The starting design is a 67-residue minibinder that lays two helices against a bacterial DUF433 domain-containing protein.

Target sequence: MPDRTPLDRIEKALPDLSPGEKANLLQKVARELAGALPGIDVDADVCGGEACIARTRMPVWLLVRARQLGASEATLLQAYPMLRAEDLVNAWAYAQLHATEIEQLINAHEAA

Starting binder: SMAEALKRFLRFMRRAAEDVVRKYTAYLKSGDLHGLTRKEITDTIAAPKKDFETIKIALNHSIKAAQ

Folding the sequences together gives this model.
């Protein structure tokens, strides 16, 4: 039976991959998913290369820190009128995938 | 549906990560490292676990958005 989708082809190929090939596949998929998160820009010309909500200069680390300090999502949407609820969802997904990066940014900005 | 396809893909990737960890752990126990150093194997075991967690987070986000 012909394979109908790329996913079907990957499923059929998995048992034939060596452990090293499976590790490489995992790495490639993880990189692509982490780097393709919608609604977040990581651009050297925007926010100095810090991850920001697309369309804005609102850094993800700032939103994460505000949550750590007890601000609700409703408070954040009120305080920053350019934000939409979906922007927060995208920010939280980015922060989960890039937790070390965000922690380092928070620490760096608070040490200054 | 897209959500079902993404959940199926997540299961594939979980199995791949578990297989890498299982097989490389067996290399260490048997002493037959298949041309790898012990450091290469131990480093490689950690990476699949981290990579799978990245995949899981991103796909669960996409699945939730598709519902």
């Amino acid at each position: 039976m012909p394979d109908r989708t790329p996913l079907d082809r990957i499923e059929k190929a998995l048992p034939d991959l060596s452990p090293g090939e499976k590790a490489n596949l995992l790495q490639k998929v993880a990189r692509e998913l982490a780097g393709a998160l919608p609604g977040i820009d990581v651009d050297a010309d925007v926010c100095g290369g810090e991850a920001c909500i697309a369309r804005t200069r609102m850094p993800v680390w700032l939103l994460v820190r505000a949550r750590q300090l007890g601000a609700s999502e409703a408070t954040l949407l009120q305080a920053y009128p350019m934000l939409r609820a979906e922007d927060l969802v995208n920010a939280w997904a980015y922060a989960q995938l890039h937790a070390t990066e965000i922690e380092q940014l928070i620490n760096a900005h608070e040490a200054a | 549906s897209m959500a079902e396809a993404l959940k199926r893909f997540l299961r594939f990737m979980r199995r791949a990560a578990e297989d890498v960890v299982r097989k490389y752990t067996a290399y260490l126990k048997s002493g037959d490292l298949h041309g790898l150093t012990r450091k290469e194997i131990t480093d490689t075991i950690a990476a699949p676990k981290k990579d799978f967690e990245t995949i899981k987070i991103a796909l669960n986000h996409s699945i939730k958005a598709a519902q």

The binder's first helix runs from the target's acidic Asp8 and Glu11, past a hydrophobic patch around Leu26 and Val29, to Pro19 and Lys22. Its second helix shares that patch and continues over the target's Ala30 and Leu33 toward Ala93 and Leu97.

All structures and effects described here are computed predictions, plausible but untested by experiment. Each mutant carries two replacements in the binder and is compared with the reference, meaning the best design so far.

The first mutant combines p.Val20Leu and p.Leu59Gln, and its predicted effect is to reduce binding sharply. In the reference, Val20 sits against the target's Pro19, Lys22 and Ala23, while Leu59 covers target Leu33. The mutant has no reliable bound structure. Leucine may crowd the first site, or polar glutamine may make a poor cover for the second.

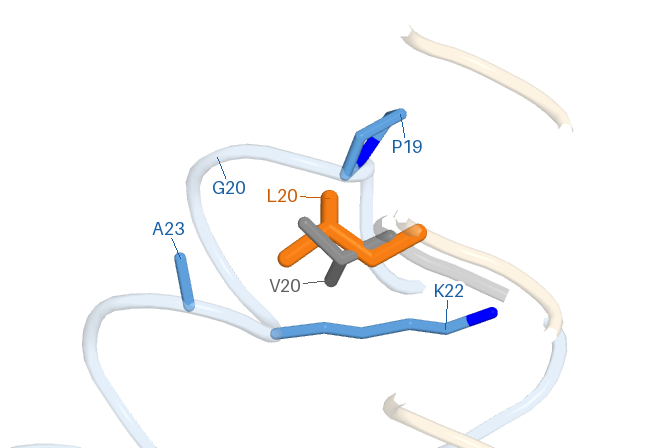
The p.Val20Leu replacement overlaid on the reference pose, with the old side chain gray, the new one orange, and target Pro19, Gly20, Lys22 and Ala23 blue. These views use one predicted model apiece and draw its polar contacts as dashes; the text goes by what most predictions agree on, which may be fewer bonds.

The binder bearing p.Phe9Leu and p.Val20Ser is expected to engage the target far less tightly than the reference does. Binder Phe9 normally rests on the target's Leu7 and Val29. Both replacements remove hydrophobic surface from the interface, which could be why no convincing placement emerges.

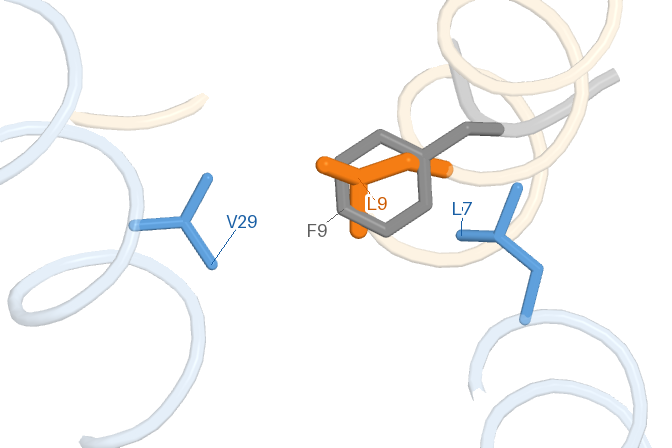
The p.Phe9Leu replacement on the reference pose, beside target Leu7 and Val29.

Next come p.Ala16Arg and p.Asp51Ala. Predicted affinity: much worse. Binder Ala16 lies against target Lys22, an awkward neighbour for a long, positive arginine. Binder Asp51 meets the target's Leu26, Gln27 and Ala30, which alanine may struggle to reach. With the mutant's position uncertain, either could be responsible.

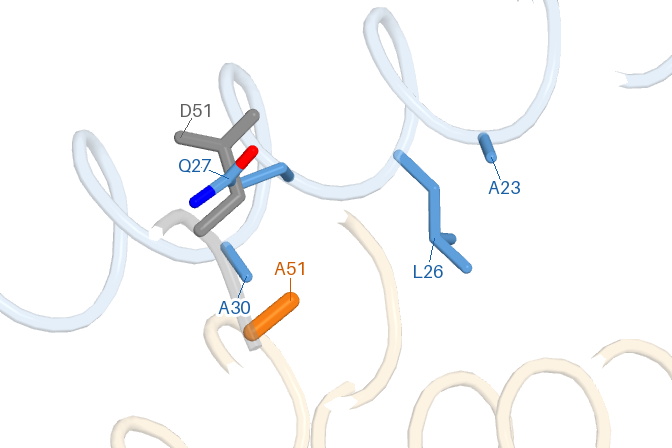
The p.Asp51Ala replacement with target Ala23, Leu26, Gln27 and Ala30.

The mutant with p.Ala5Val and p.Tyr24Phe is modelled as a far worse binder than the reference. Binder Ala5 only grazes target Leu7, whereas Tyr24 leans on target Pro19 and hydrogen-bonds to the backbone of target Gly20. Phenylalanine lacks the hydroxyl for that bond, and valine suits a helix less well than alanine, but there is no dependable structure in which to check either idea.

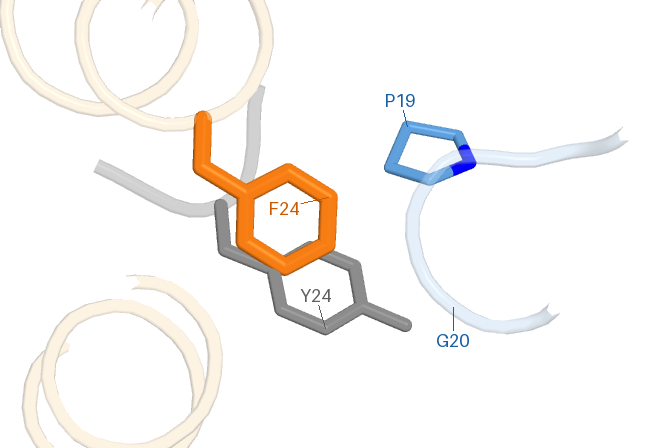
The p.Tyr24Phe replacement near target Pro19 and Gly20.

Carrying p.Phe12Ile and p.Ile57Lys, the binder is predicted to be about as strong as the reference. Ile12 keeps phenylalanine's contact with target Glu11 but loses Leu14, and Lys57 stays on target Leu97 while leaving Gln96. Meanwhile, binder Arg15 picks up target Leu14 and forms a salt bridge with Glu11, perhaps offsetting the losses. Neither replacement is kept.

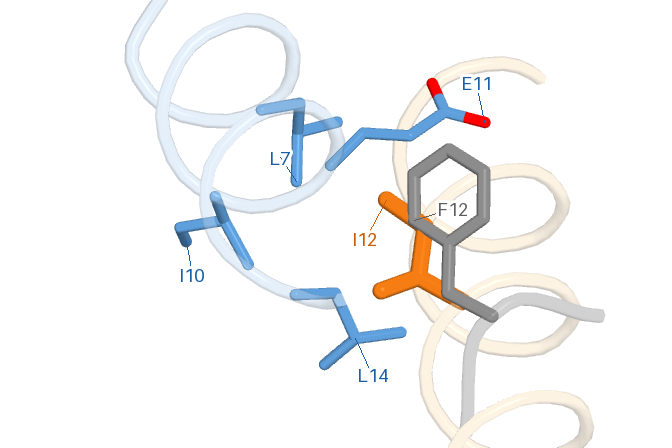
The p.Phe12Ile replacement among target Leu7, Ile10, Glu11 and Leu14.

What p.Arg8Tyr and p.Ile55Leu do to computed binding is weaken it greatly. Tyrosine cannot reproduce the salt bridges from binder Arg8 to the target's Asp8 and Glu11. Binder Ile55 nestles among the target's Leu26, Val29, Ala30 and Leu33, where even a change in branching might spoil the fit. The new contacts cannot be read with confidence.

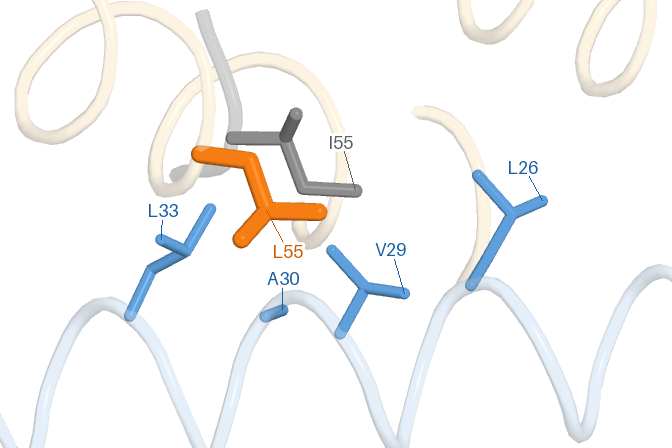
The p.Ile55Leu replacement on the reference pose, facing target Leu26, Val29, Ala30 and Leu33.

With p.Val20Pro and p.Ile57Leu, the binder is expected to hold the target far less tightly than the reference does. It finds no clear placement. Proline inside a helix removes a backbone hydrogen bond, so it is the natural suspect, although leucine could also disturb Ile57's packing against the target's Gln96 and Leu97.

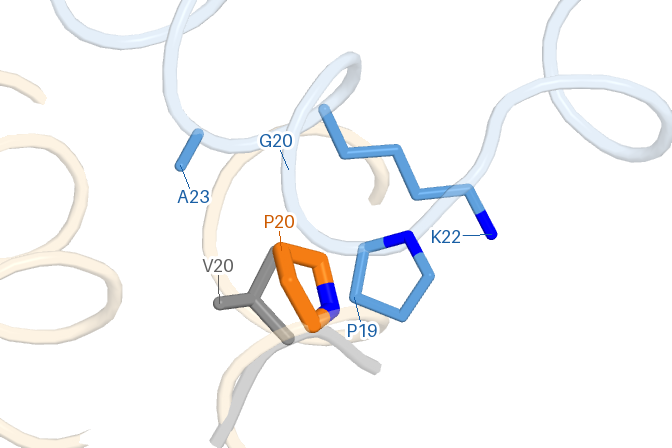
The p.Val20Pro replacement on the reference pose, by target Pro19, Gly20, Lys22 and Ala23.

Another mutant pairs p.Thr54Ile with p.Ile57Tyr. Modelled affinity: sharply down. Binder Thr54 touches the target's Ala30 and Leu97, and Ile57, a helical turn away, shares that leucine. Enlarging both at once may overfill the space, though the resulting complex is too uncertain to show it.

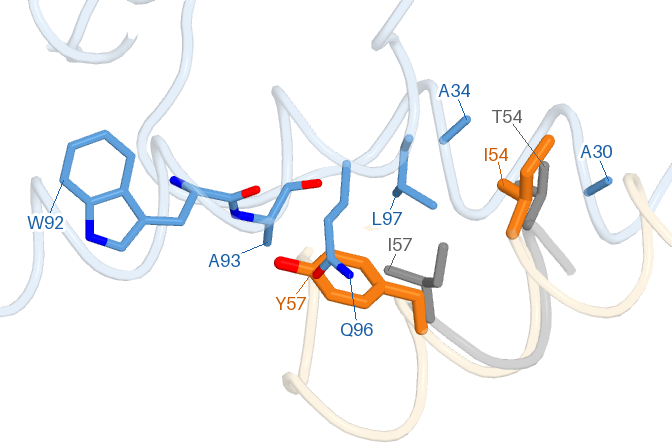
The p.Thr54Ile and p.Ile57Tyr replacements on the reference pose, near target Ala30, Ala93, Gln96 and Leu97.

The mutant with p.Ala5Met and p.Phe12Leu is predicted to be a better binder than the reference. Where alanine hardly reached target Leu7, the longer Met5 packs against it. Leu12 preserves phenylalanine's contacts with the target's Glu11 and Leu14, and binder Ala16 gains target Leu26. Extra hydrophobic contact is a plausible cause, though the credit cannot be divided. This mutant becomes the reference.

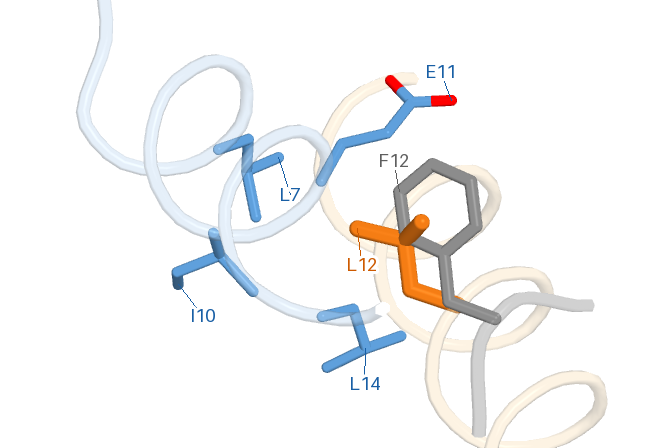
The p.Phe12Leu replacement with target Leu7, Ile10, Glu11 and Leu14.

Carrying p.Pro48Ser and p.Ile57Phe as well, the binder is expected to be stronger than that new reference. Phe57 keeps isoleucine's contacts with the target's Gln96 and Leu97 and extends to Ala93. Ser48, like the proline before it, only brushes the target, but removing proline may steady the second helix. Either could help, and both are carried forward.

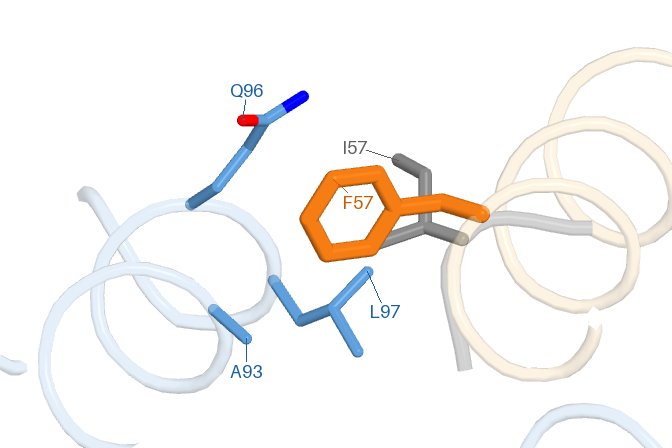
The p.Ile57Phe replacement against target Ala93, Gln96 and Leu97.

The computed effect of p.Leu12Ile and p.Asp51Leu is a large drop in binding. Ile12 retains the target's Glu11 and Leu14 but misses Leu7, which Leu12 reaches in the current reference. Leu51 holds the target's Leu26 and Gln27 but loses Ala30. Farther along, binder Phe57 leaves target Ala93 and binder His61 leaves target Pro38, suggesting that the second helix shifts.

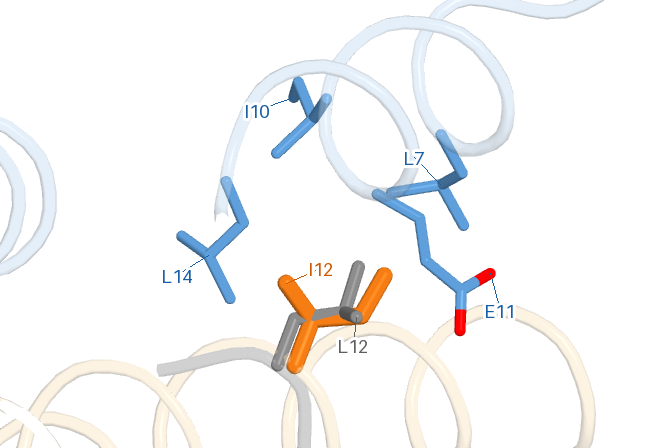
The p.Leu12Ile replacement beside target Leu7, Ile10, Glu11 and Leu14.

The binder bearing p.Leu12Met and p.Asp19Gln is predicted to engage far less tightly than the reference. Its Asp19 had formed a salt bridge with target Lys22, which neutral glutamine cannot do. Methionine also puts a more flexible chain beside the target's Leu7, Glu11 and Leu14. Without a trustworthy bound structure, both explanations remain tentative.

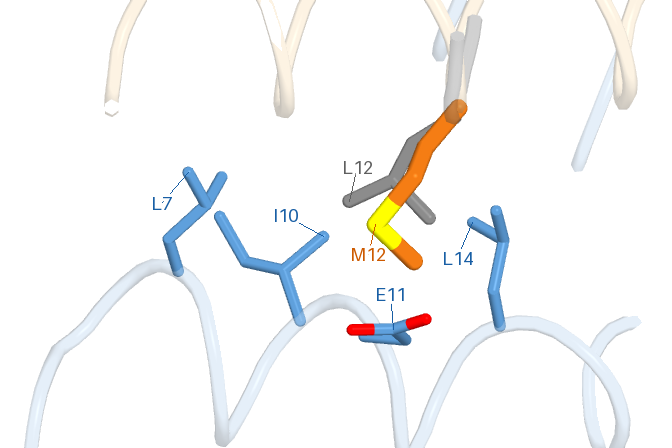
The p.Leu12Met replacement on the reference pose, with target Leu7, Ile10, Glu11 and Leu14.

Now take p.Phe57Pro and p.His61Lys. Predicted affinity: worsened. In the reference, Phe57 covers the target's Ala93, Gln96 and Leu97, while His61 touches the target's Pro38, Val89 and Ala93 and hydrogen-bonds to Asn90. Neither new residue keeps a consistent contact, so this end of the interface appears to let go. The first helix gains contacts with the target's Leu26 and Gly20, which may cushion the loss.

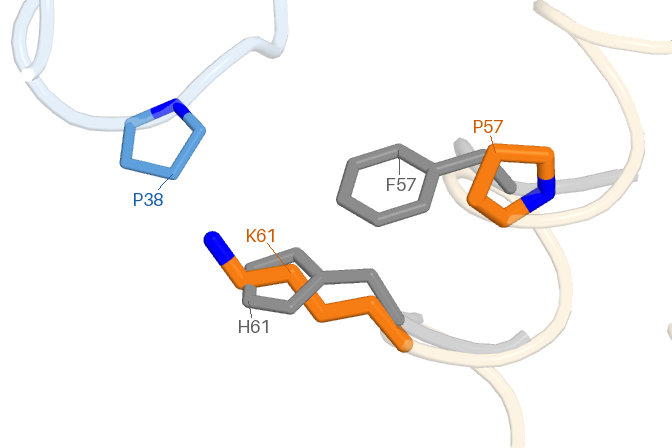
The p.Phe57Pro and p.His61Lys replacements with target Pro38, the reference binder overlaid on the mutant's pose.

The mutant with p.Arg8Trp and p.Val20Ile is modelled as a much poorer binder than the reference. It has no well-defined position on the target. Tryptophan gives up the salt bridges to the target's Asp8 and Glu11, and isoleucine adds bulk where valine fits against the target's Pro19, Lys22 and Ala23. Either might account for the decline.

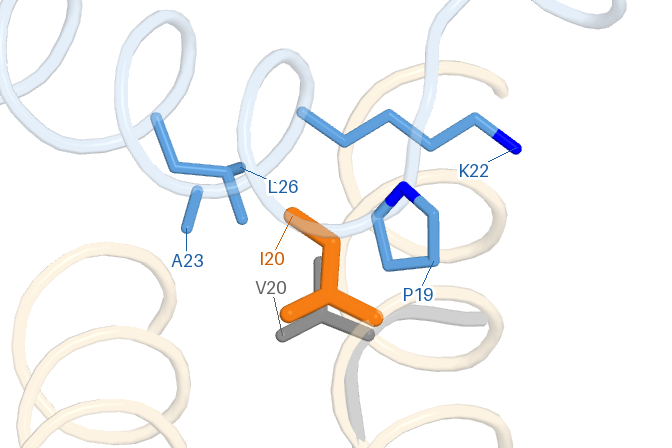
The p.Val20Ile replacement on the reference pose, near target Pro19, Lys22, Ala23 and Leu26.

Carrying p.Lys23Glu and p.Lys64Arg, the binder is predicted to be stronger than the reference. Binder Lys23 placed a positive charge close to target Lys22. Glu23 turns that likely repulsion into a salt bridge while still resting on target Pro19. Neither lysine nor arginine at position 64 makes a lasting contact, although the neighbouring Ala65 gains target Pro38. The charge reversal is the likelier explanation, but it is not tested alone. Both replacements join the reference.

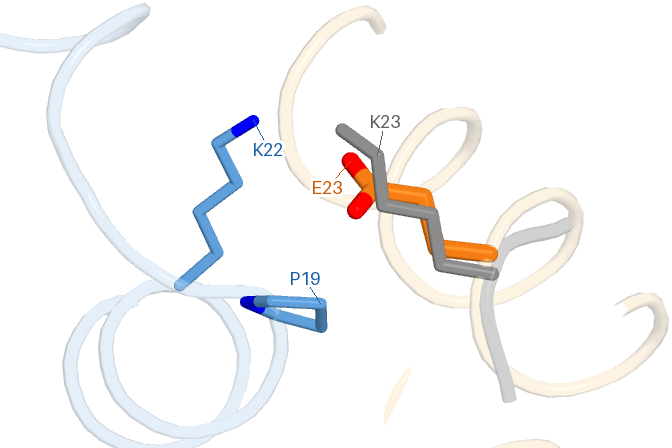
The p.Lys23Glu replacement next to target Pro19 and Lys22.

What p.Leu12Phe and p.Met13Gln do to predicted binding is reduce it severely. Binder Met13 lies on target Leu26, and glutamine would bring a polar amide onto that hydrophobic patch. No reliable complex emerges. Since Phe12 sat against the target's Glu11 and Leu14 in the starting design, suspicion falls more on the glutamine, though giving up Leu12 may contribute.

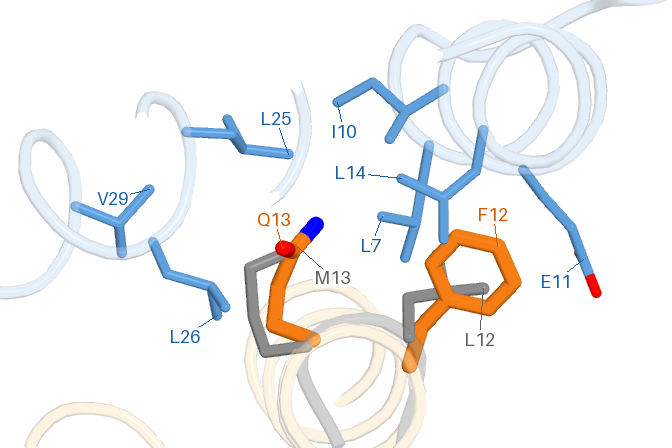
The p.Leu12Phe and p.Met13Gln replacements on the reference pose, with target Glu11, Leu14, Leu25, Leu26 and Val29.

The binder bearing p.Leu12Ile and p.Asp51Asn is expected to engage less tightly than the reference. Ile12 trades target Leu14 for Leu7, and binder Ala16 slips off target Lys22. Asn51 touches the same target residues as aspartate, namely Leu26, Gln27 and Ala30, so the contacts do not reveal whether losing the charge matters.

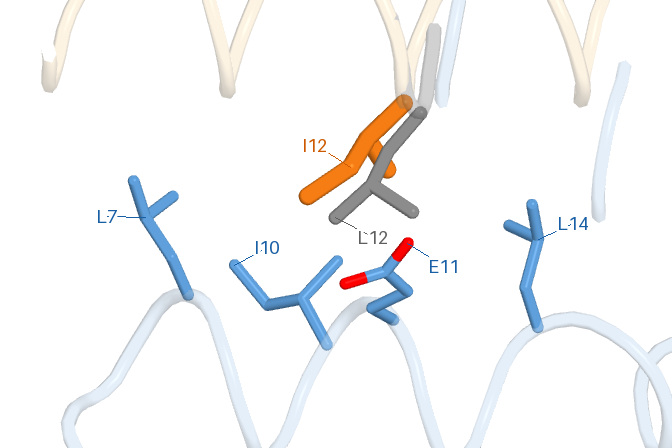
The p.Leu12Ile replacement among target Leu7, Ile10, Glu11 and Leu14.

Next are p.Glu23Gln and p.Asp51Glu. Computed affinity: greatly worsened. Gln23 stays on target Pro19 but forfeits the salt bridge to Lys22. Glu51 keeps aspartate's neighbours and adds a hydrogen bond to the backbone of target Gln27, while binder Ala65 loses target Pro38. The missing charge pair may hurt, and so may the longer side chain at position 51.

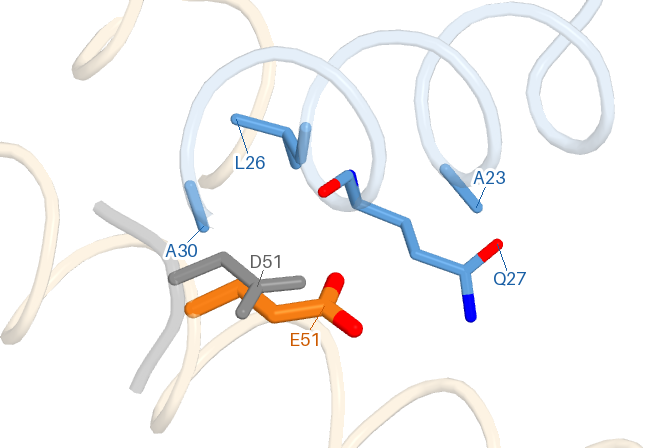
The p.Asp51Glu replacement with target Ala23, Leu26, Gln27 and Ala30.

The mutant with p.Tyr27Gln and p.Asp51Glu is predicted to be a far worse binder than the reference. Binder position 27 only skims target Pro19 with either side chain. Glu51 again bonds to the backbone of target Gln27, but binder Ala16 and Ala65 lose the target's Lys22 and Pro38, respectively. Two large losses sharing Glu51 suggest that its extra length unsettles the fit, although its own contacts show no obvious fault.

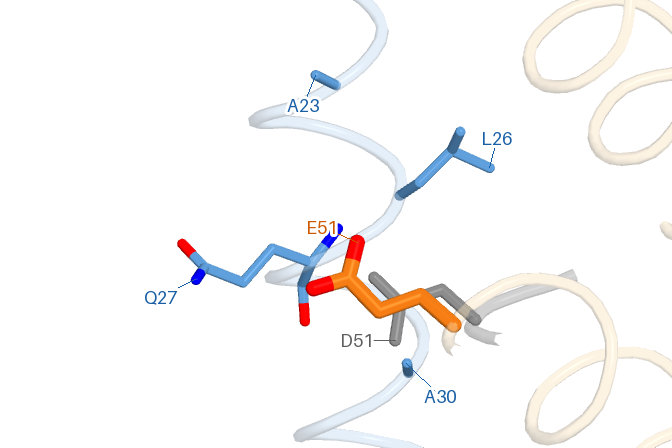
The p.Asp51Glu replacement beside target Ala23, Leu26, Gln27 and Ala30.

The best design overall carries p.Ala5Met, p.Phe12Leu, p.Lys23Glu, p.Pro48Ser, p.Ile57Phe and p.Lys64Arg. Its interface is modelled with confidence, and it is predicted to bind far better than the starting design.

Final binder: SMAEMLKRFLRLMRRAAEDVVREYTAYLKSGDLHGLTRKEITDTIAASKKDFETIKFALNHSIRAAQ

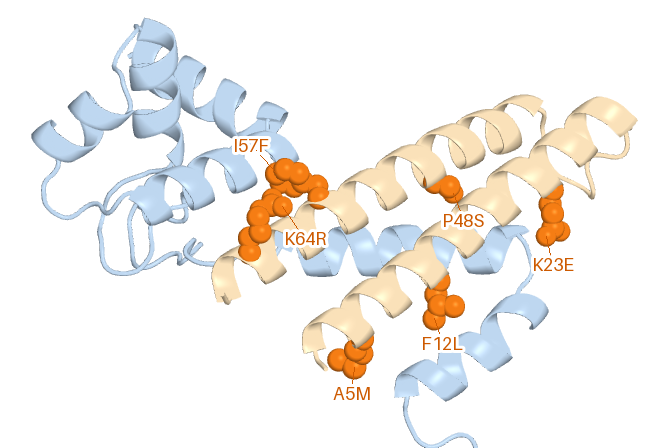
The final complex, with the target pale blue, the binder pale orange, and side chains that differ from the start as orange spheres.

Because the replacements come in pairs, the preferences of individual positions are inferences. The predictions favor a hydrophobic centre, with binder Phe9, Met13, Ile55 and Leu59 covering the target's Leu7, Leu26, Val29 and Leu33, and small alanines at binder positions 16, 17 and 58. Around it they favor methionine at position 5 reaching target Leu7, leucine at 12 against target Leu14, and phenylalanine at 57 across the target's Ala93, Gln96 and Leu97, with binder His61 hydrogen-bonding to target Asn90.

They also favor complementary charges along the first helix: Arg8 facing the target's Asp8 and Glu11, and Asp19 and Glu23 facing target Lys22. Binder Val20 and Asp51 look best left alone, since every mutant that changes either is predicted to bind worse. The things to avoid appear to be positive charge near target Lys22, polar side chains on the hydrophobic centre, proline within the contacting helices, and extra bulk at binder positions 20 and 51, even when it brings a new hydrogen bond.